A phenylalanine on a helix of the Weaselvirus tail assembly chaperone lies at the centre of the site studied here, with aliphatic and charged side chains around it. A 67-residue minibinder meets this surface with two helices. All structures and outcomes below are computed predictions, not laboratory measurements.

Target sequence: MIKVSEVAEEVRRLAKASPYFQYEAPGDSCKYLEEKDGERVGSCIVGQALVNLGLDKDTISKYEYESAYAVLQETCEVDSMTLLEWVDFVQDEQDAGRPWENCVFLADIKRSEDEY

Starting binder: MKTEDDLKKEMMKEFMKRVKAENEKIAKYDFASEKDRERAEKAIQDRVYNALYPPYVQAVKEAKEAQ

Here is the predicted structure of the unmutated complex.
Amino acid sequence: MIKVSEVAEEVRRLAKASPYFQYEAPGDSCKYLEEKDGERVGSCIVGQALVNLGLDKDTISKYEYESAYAVLQETCEVDSMTLLEWVDFVQDEQDAGRPWENCVFLADIKRSEDEY
Amino acid sequence: MKTEDDLKKEMMKEFMKRVKAENEKIAKYDFASEKDRERAEKAIQDRVYNALYPPYVQAVKEAKEAQ
Repeated sequence: MIKVSEVAEEVRRLAKASPYFQYEAPGDSCKYLEEKDGERVGSCIVGQALVNLGLDKDTISKYEYESAYAVLQETCEVDSMTLLEWVDFVQDEQDAGRPWENCVFLADIKRSEDEY
Repeated sequence: MKTEDDLKKEMMKEFMKRVKAENEKIAKYDFASEKDRERAEKAIQDRVYNALYPPYVQAVKEAKEAQ
């Protein structure tokens, strides 16, 4: 079973690989999957992380339009509540249009404040 | 010798310092709504991040080149 810590690590890797990328969310929330050339691929940063870690796309599609908090609780081993909240925060900032590295930075700021 | 992680922690500390100072300035303003306050707070975060991120990227690059 995929661990939430592994999802967070993959999200961080994706953001570092494309630090200025600004995801354009359809409407007010992201999509985990999108169709490219007749194939389903990861779309938002969380969707890409889950696909890259091997979570079944049919399983992911059941949670489309659900928060990252909800999806990870239902599909992953929650080995850290702090990292679950971290991933959810990154998704919220991505959906607001912030570049990916900015999203991760703000999530790291929030996590460091919560540790005091 | 500073690592990339050390440089990120320095950026985080400076970010929190500047954001706190700016938020204290706007705490005295009578915003029309909570939404307006949230927009001002987000704008501060964006401005501070954009000021700090390019020098951070350059510092990381220089640290890697010194190895």

Initially, the binder's first helix covers target Phe105, Leu106 and Ile109, while its second reaches Arg98, Glu101 and Asn102. Each mutant carries replacements in the working design, the best binder so far.

## Met11→Arg

Met11, in the first helix, rests against target Phe105. Checked in silico, Met11→Arg looks like an upgrade and is carried forward. Arginine keeps that packing and adds a salt bridge to target Glu101, which also gains a hydrogen bond from binder Tyr49. Its long stem and charged tip probably suit this boundary between nonpolar and acidic surface.

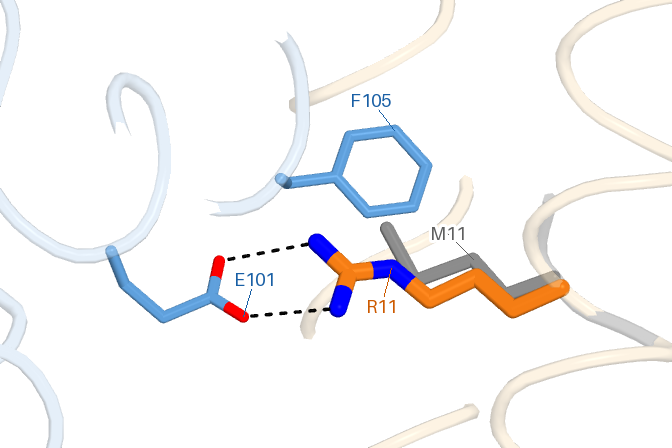
Met11→Arg beside target Glu101 and Phe105, with the old side chain gray, the new one orange and target residues blue. In every panel, a dashed line is a polar contact in that particular model; only those that persist from model to model count as bonds in the text.

## Glu4→Asp

Binder Glu4 forms a salt bridge with target Lys16. With Glu4→Asp, the predicted interaction suffers greatly. No reliable binding arrangement emerges; since the charge is conserved, shorter reach may be responsible.

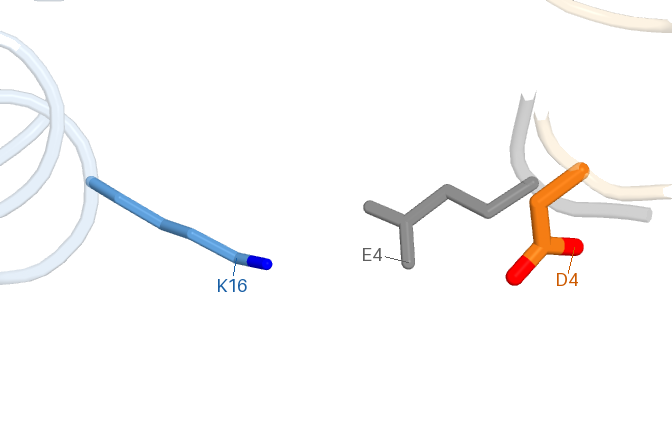
Glu4→Asp near target Lys16, with the mutant laid onto the earlier pose.

## Tyr49→Leu

Tyr49, in the second helix, lies against target Asn102 and Phe105 and hydrogen-bonds to Glu101 and the Asn102 backbone. Tyr49→Leu seems highly unfavorable to modelled binding. The binder cannot be placed with confidence, plausibly because leucine offers neither ring nor hydroxyl.

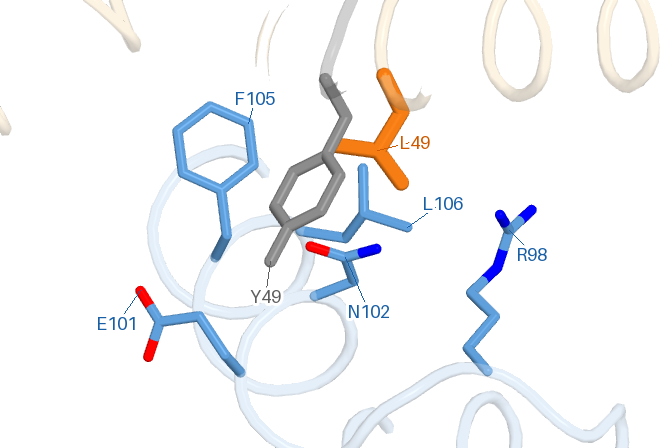
Tyr49→Leu among target Arg98, Glu101, Asn102, Phe105 and Leu106.

## Met12→Arg and Gln45→Asn

First-helix Met12 contacts target Phe105, Asp108 and Ile109, while second-helix Gln45 grazes Arg98. With Met12→Arg and Gln45→Asn, the binder's predicted hold is much weaker. Both new residues only brush those partners, and the salt bridges from binder Glu4 and Lys8 disappear. Lost methionine packing is a likely cause, although neither replacement is tested alone.

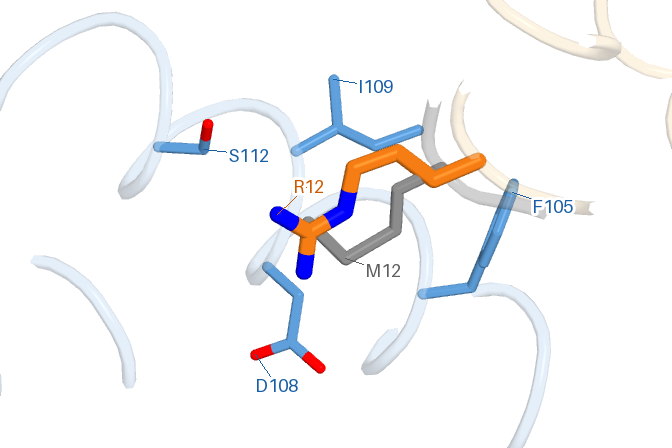
Met12→Arg beside target Phe105, Asp108, Ile109 and Ser112.

## Met16→Lys and Lys42→Arg

First-helix Met16 touches target Ile109, and second-helix Lys42 sits near the similarly charged target Arg98. Following Met16→Lys and Lys42→Arg, the binder is expected to bind more tightly, and both are retained. The new lysine keeps the Ile109 contact and hydrogen-bonds to target Ser112; the arginine, still near Arg98, forms a salt bridge with target Glu93. Either polar addition could explain the gain.

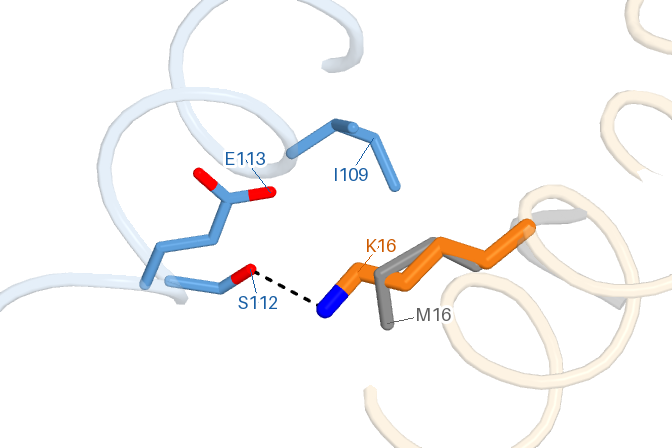
Met16→Lys beside target Ile109, Ser112 and Glu113.

## Lys8→Asn and Met12→Tyr

First-helix Lys8 pairs with target Asp108 but lies near the positive target Arg12; binder Met12 covers Phe105, Asp108 and Ile109. The computed verdict on Lys8→Asn with Met12→Tyr is sharply reduced binding. Tyrosine keeps methionine's partners and hydrogen-bonds to Asp108, whereas asparagine scarcely reaches Phe105. The lost salt bridge or the bulkier ring may be responsible.

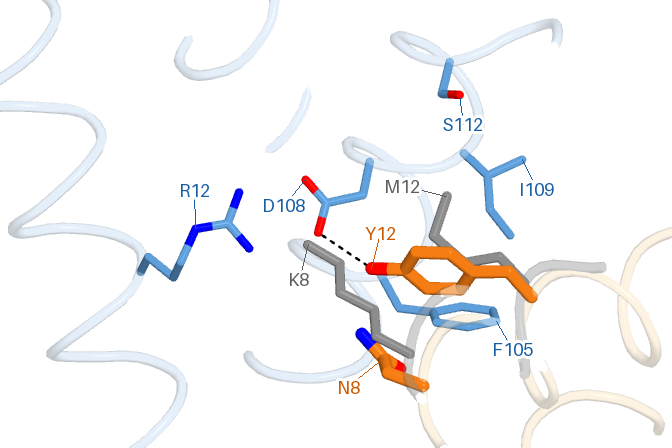
Lys8→Asn and Met12→Tyr with target Arg12, Phe105, Asp108, Ile109 and Ser112.

## Tyr49→Asn

Binder Tyr49 links target Glu101, Asn102 and Phe105. In silico, Tyr49→Asn looks like a large downgrade. Asparagine hydrogen-bonds to Asn102 and touches Leu106 in a shifted pose. Binder Tyr53 moves from target Tyr20 and Glu101 to Pro99 and Asn102, binder Asn50 bonds to Arg98, and binder Met12 leaves Asp108. This suggests that Tyr49 helps position the whole binder.

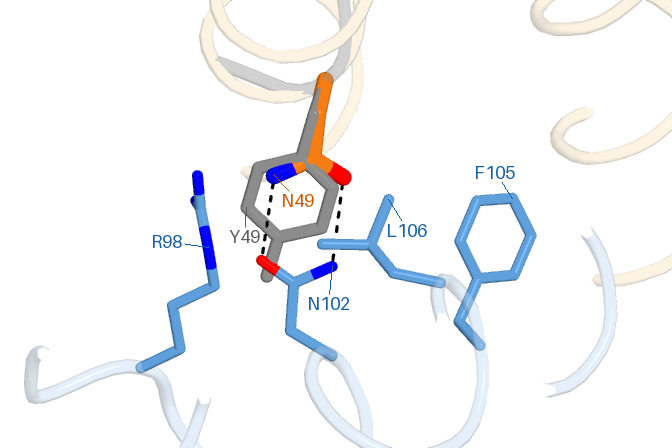
Tyr49→Asn with target Arg98, Asn102, Phe105 and Leu106, the old binder laid onto the new pose.

## Arg11→Tyr and Phe15→Ile

Binder Arg11 engages target Glu101 and Phe105, while Phe15, a helical turn away, lies against target Phe105, Leu106 and Ile109. With Arg11→Tyr and Phe15→Ile, the modelled interaction suffers severely. No dependable pose results, perhaps because a salt bridge and a well-fitted ring are removed together.

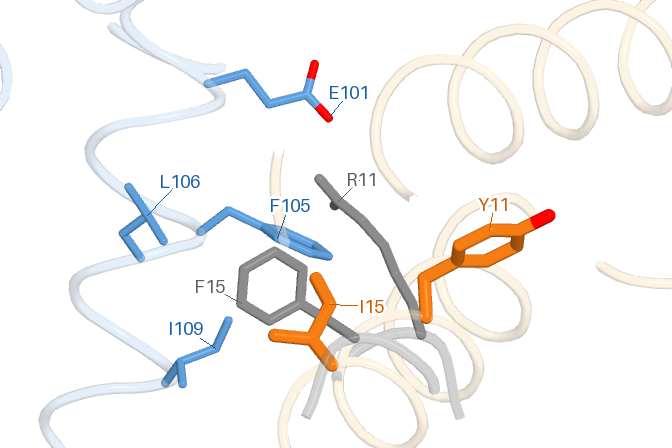
Arg11→Tyr and Phe15→Ile with target Glu101, Phe105, Leu106 and Ile109.

## Tyr49→Ser

Binder Tyr49 bonds to target Glu101 and Asn102 while its ring meets Phe105. Tyr49→Ser appears strongly unfavorable to predicted binding. Serine touches and hydrogen-bonds to Asn102 alone, so a hydroxyl on a short side chain seems insufficient.

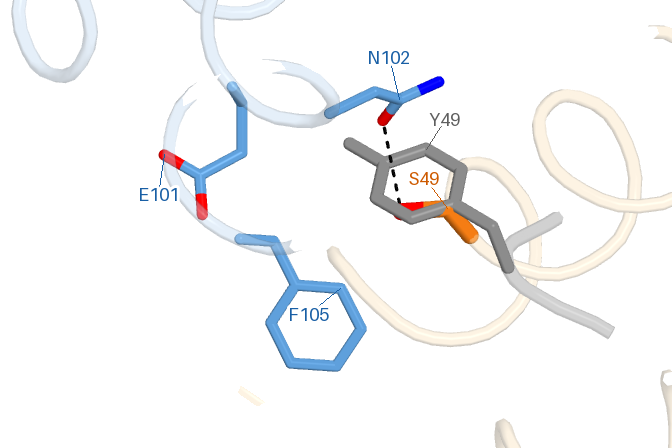
Tyr49→Ser beside target Glu101, Asn102 and Phe105.

## Tyr49→Gln

Tyr49→Gln puts a flexible amide where the binder's ring meets target Asn102 and Phe105. The computed hold on the target is far weaker. The binder's placement becomes uncertain; glutamine can hydrogen-bond, but presumably cannot supply the rigid packing surface.

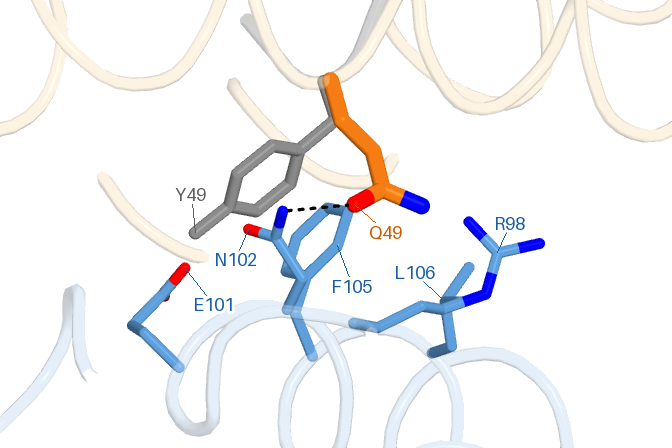
Tyr49→Gln among target Arg98, Glu101, Asn102, Phe105 and Leu106.

## Met12→Ile

Binder Met12 spans target Phe105, Asp108 and Ile109. Following Met12→Ile, the binder is expected to bind much less tightly. Isoleucine retains both hydrophobic partners but loses Asp108, suggesting that methionine's length and unbranched shape matter.

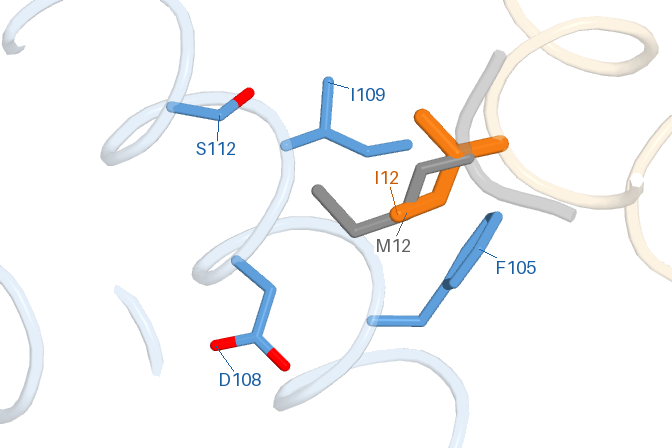
Met12→Ile beside target Phe105, Asp108, Ile109 and Ser112.

## Phe15→Leu

Binder Phe15 occupies the patch formed by target Phe105, Leu106 and Ile109. The predicted verdict on Phe15→Leu is greatly reduced binding. No convincing complex is found, probably because leucine, though nonpolar, lacks the broad aromatic face.

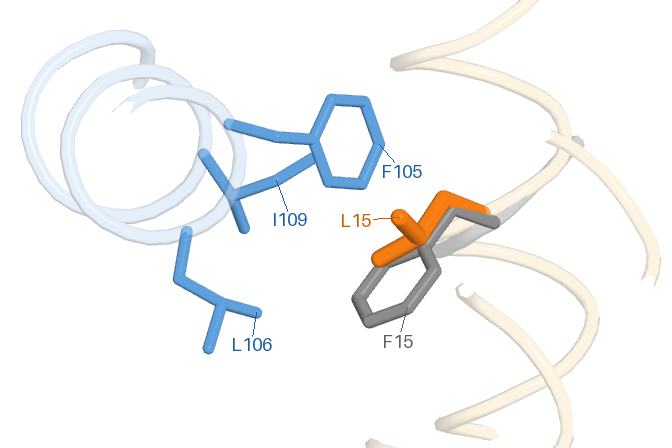
Phe15→Leu with target Phe105, Leu106 and Ile109, the mutant laid onto the earlier pose.

## Met12→Ile and Lys16→Ala

Binder Met12 and Lys16 share target Ile109, and the lysine also bonds to Ser112. With Met12→Ile and Lys16→Ala, the computed interaction suffers heavily. Isoleucine again misses target Asp108, and alanine makes no lasting contact. Because Met12→Ile is already very costly alone, alanine's share is unclear.

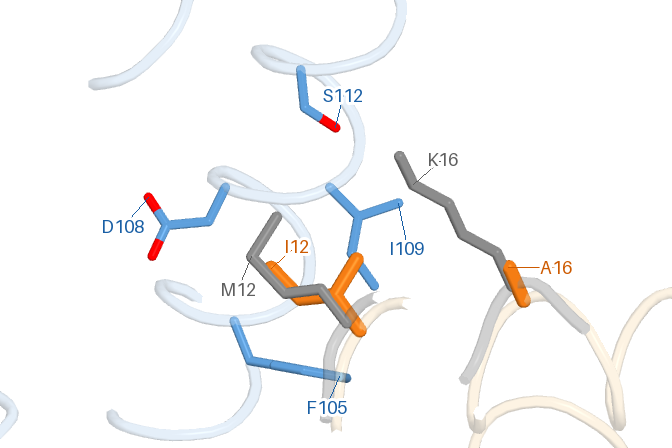
Met12→Ile and Lys16→Ala with target Phe105, Asp108, Ile109 and Ser112.

## Phe15→Arg

Phe15→Arg replaces the binder ring that contacts target Phe105, Leu106 and Ile109. It seems very unfavorable to modelled binding. The prediction settles on no clear arrangement, consistent with the cost of burying a charge against nonpolar residues.

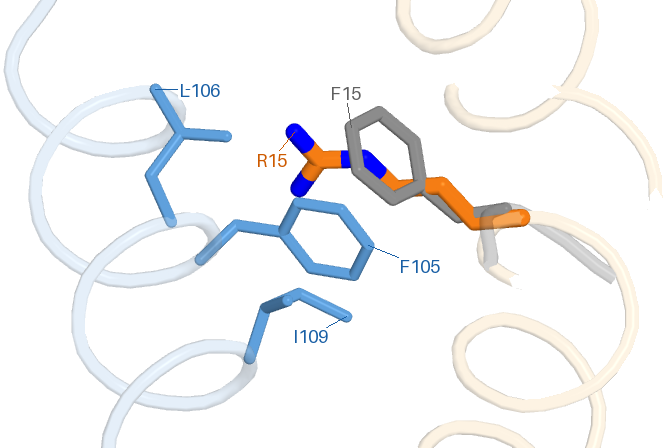
Phe15→Arg with target Phe105, Leu106 and Ile109, the mutant laid onto the earlier pose.

## Tyr49→His

Tyr49→His substitutes another polar ring for the one contacting target Glu101, Asn102 and Phe105. The binder's predicted hold is much weaker. Histidine preserves both hydrogen bonds and lies against Glu101 and Asn102, but loses Phe105. The hydrogen bonds therefore appear insufficient without that aromatic contact.

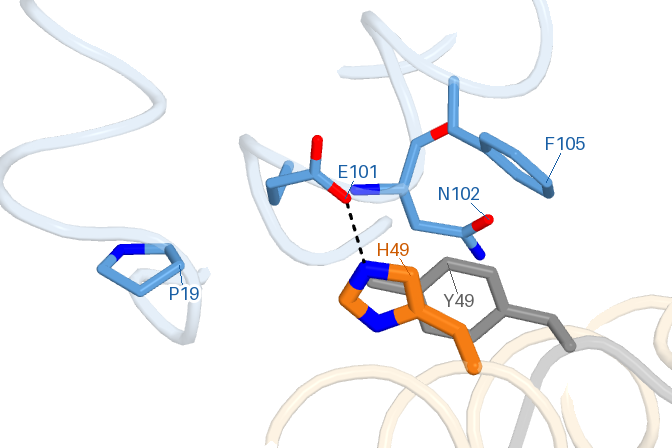
Tyr49→His among target Pro19, Glu101, Asn102 and Phe105.

## Lys8→Tyr

Binder Lys8 forms its salt bridge with target Asp108 close to target Arg12. Following Lys8→Tyr, the binder is expected to bind more tightly, and the replacement is kept. Tyrosine lies against Phe105 and Asp108 and hydrogen-bonds to the latter. Added packing and relief of charge repulsion probably outweigh the lost salt bridge.

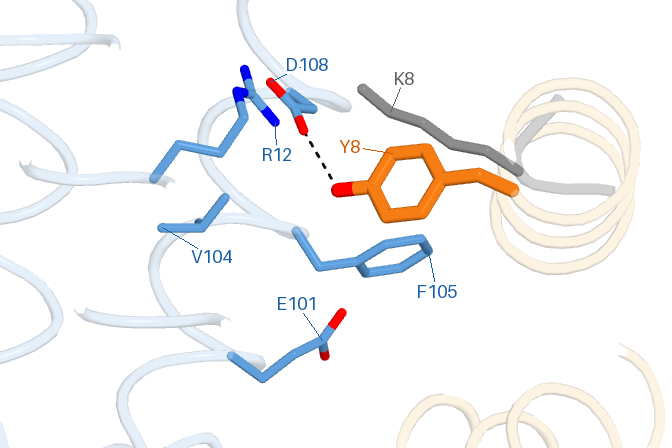
Lys8→Tyr among target Arg12, Glu101, Val104, Phe105 and Asp108.

## The resulting design

The best design combines Lys8→Tyr, Met11→Arg, Met16→Lys and Lys42→Arg. It is predicted to bind far better than the start, with a confidently modelled interface.

Final binder: MKTEDDLYKERMKEFKKRVKAENEKIAKYDFASEKDRERAERAIQDRVYNALYPPYVQAVKEAKEAQ

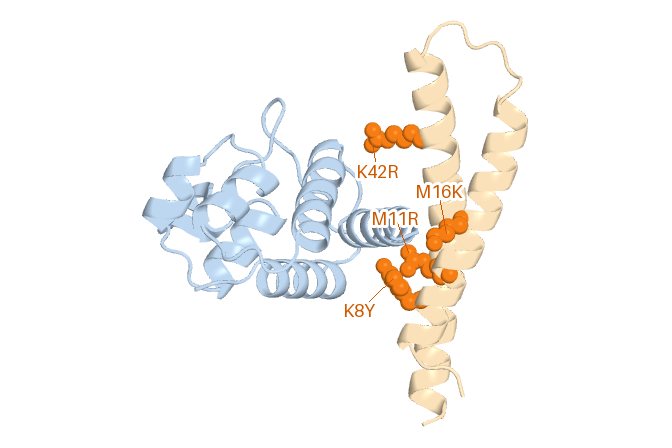
The final complex, with the target pale blue, the binder pale orange and side chains that differ from the start as orange spheres.

The predictions favor a binder that surrounds target Phe105 using positions 8, 11, 12, 15 and 49. They prefer flexible methionine at 12, phenylalanine at 15 for the hydrophobic patch, and tyrosine at 49, where none of five alternatives matches its combination of packing and hydrogen bonding.

Around this core, they favor side chains that pack while offering a polar tip: binder Tyr8 to target Asp108, Arg11 to Glu101 and, less certainly, Lys16 to Ser112. At the edges, binder Glu4 pairs with target Lys16, binder Tyr53 meets Tyr20 and Glu101, and binder Arg42, Gln45 and Asp46 gather around Arg98. Asp46 and Tyr53 remain untested, and the bridge from Arg42 to target Glu93 is absent from the final model.

The predictions disfavor shortening Glu4, branching at 12, removing the ring at 15, shrinking Tyr49, and placing a positive charge at 15 or probably 12. At these positions, reach and shape appear to matter as much as chemical class.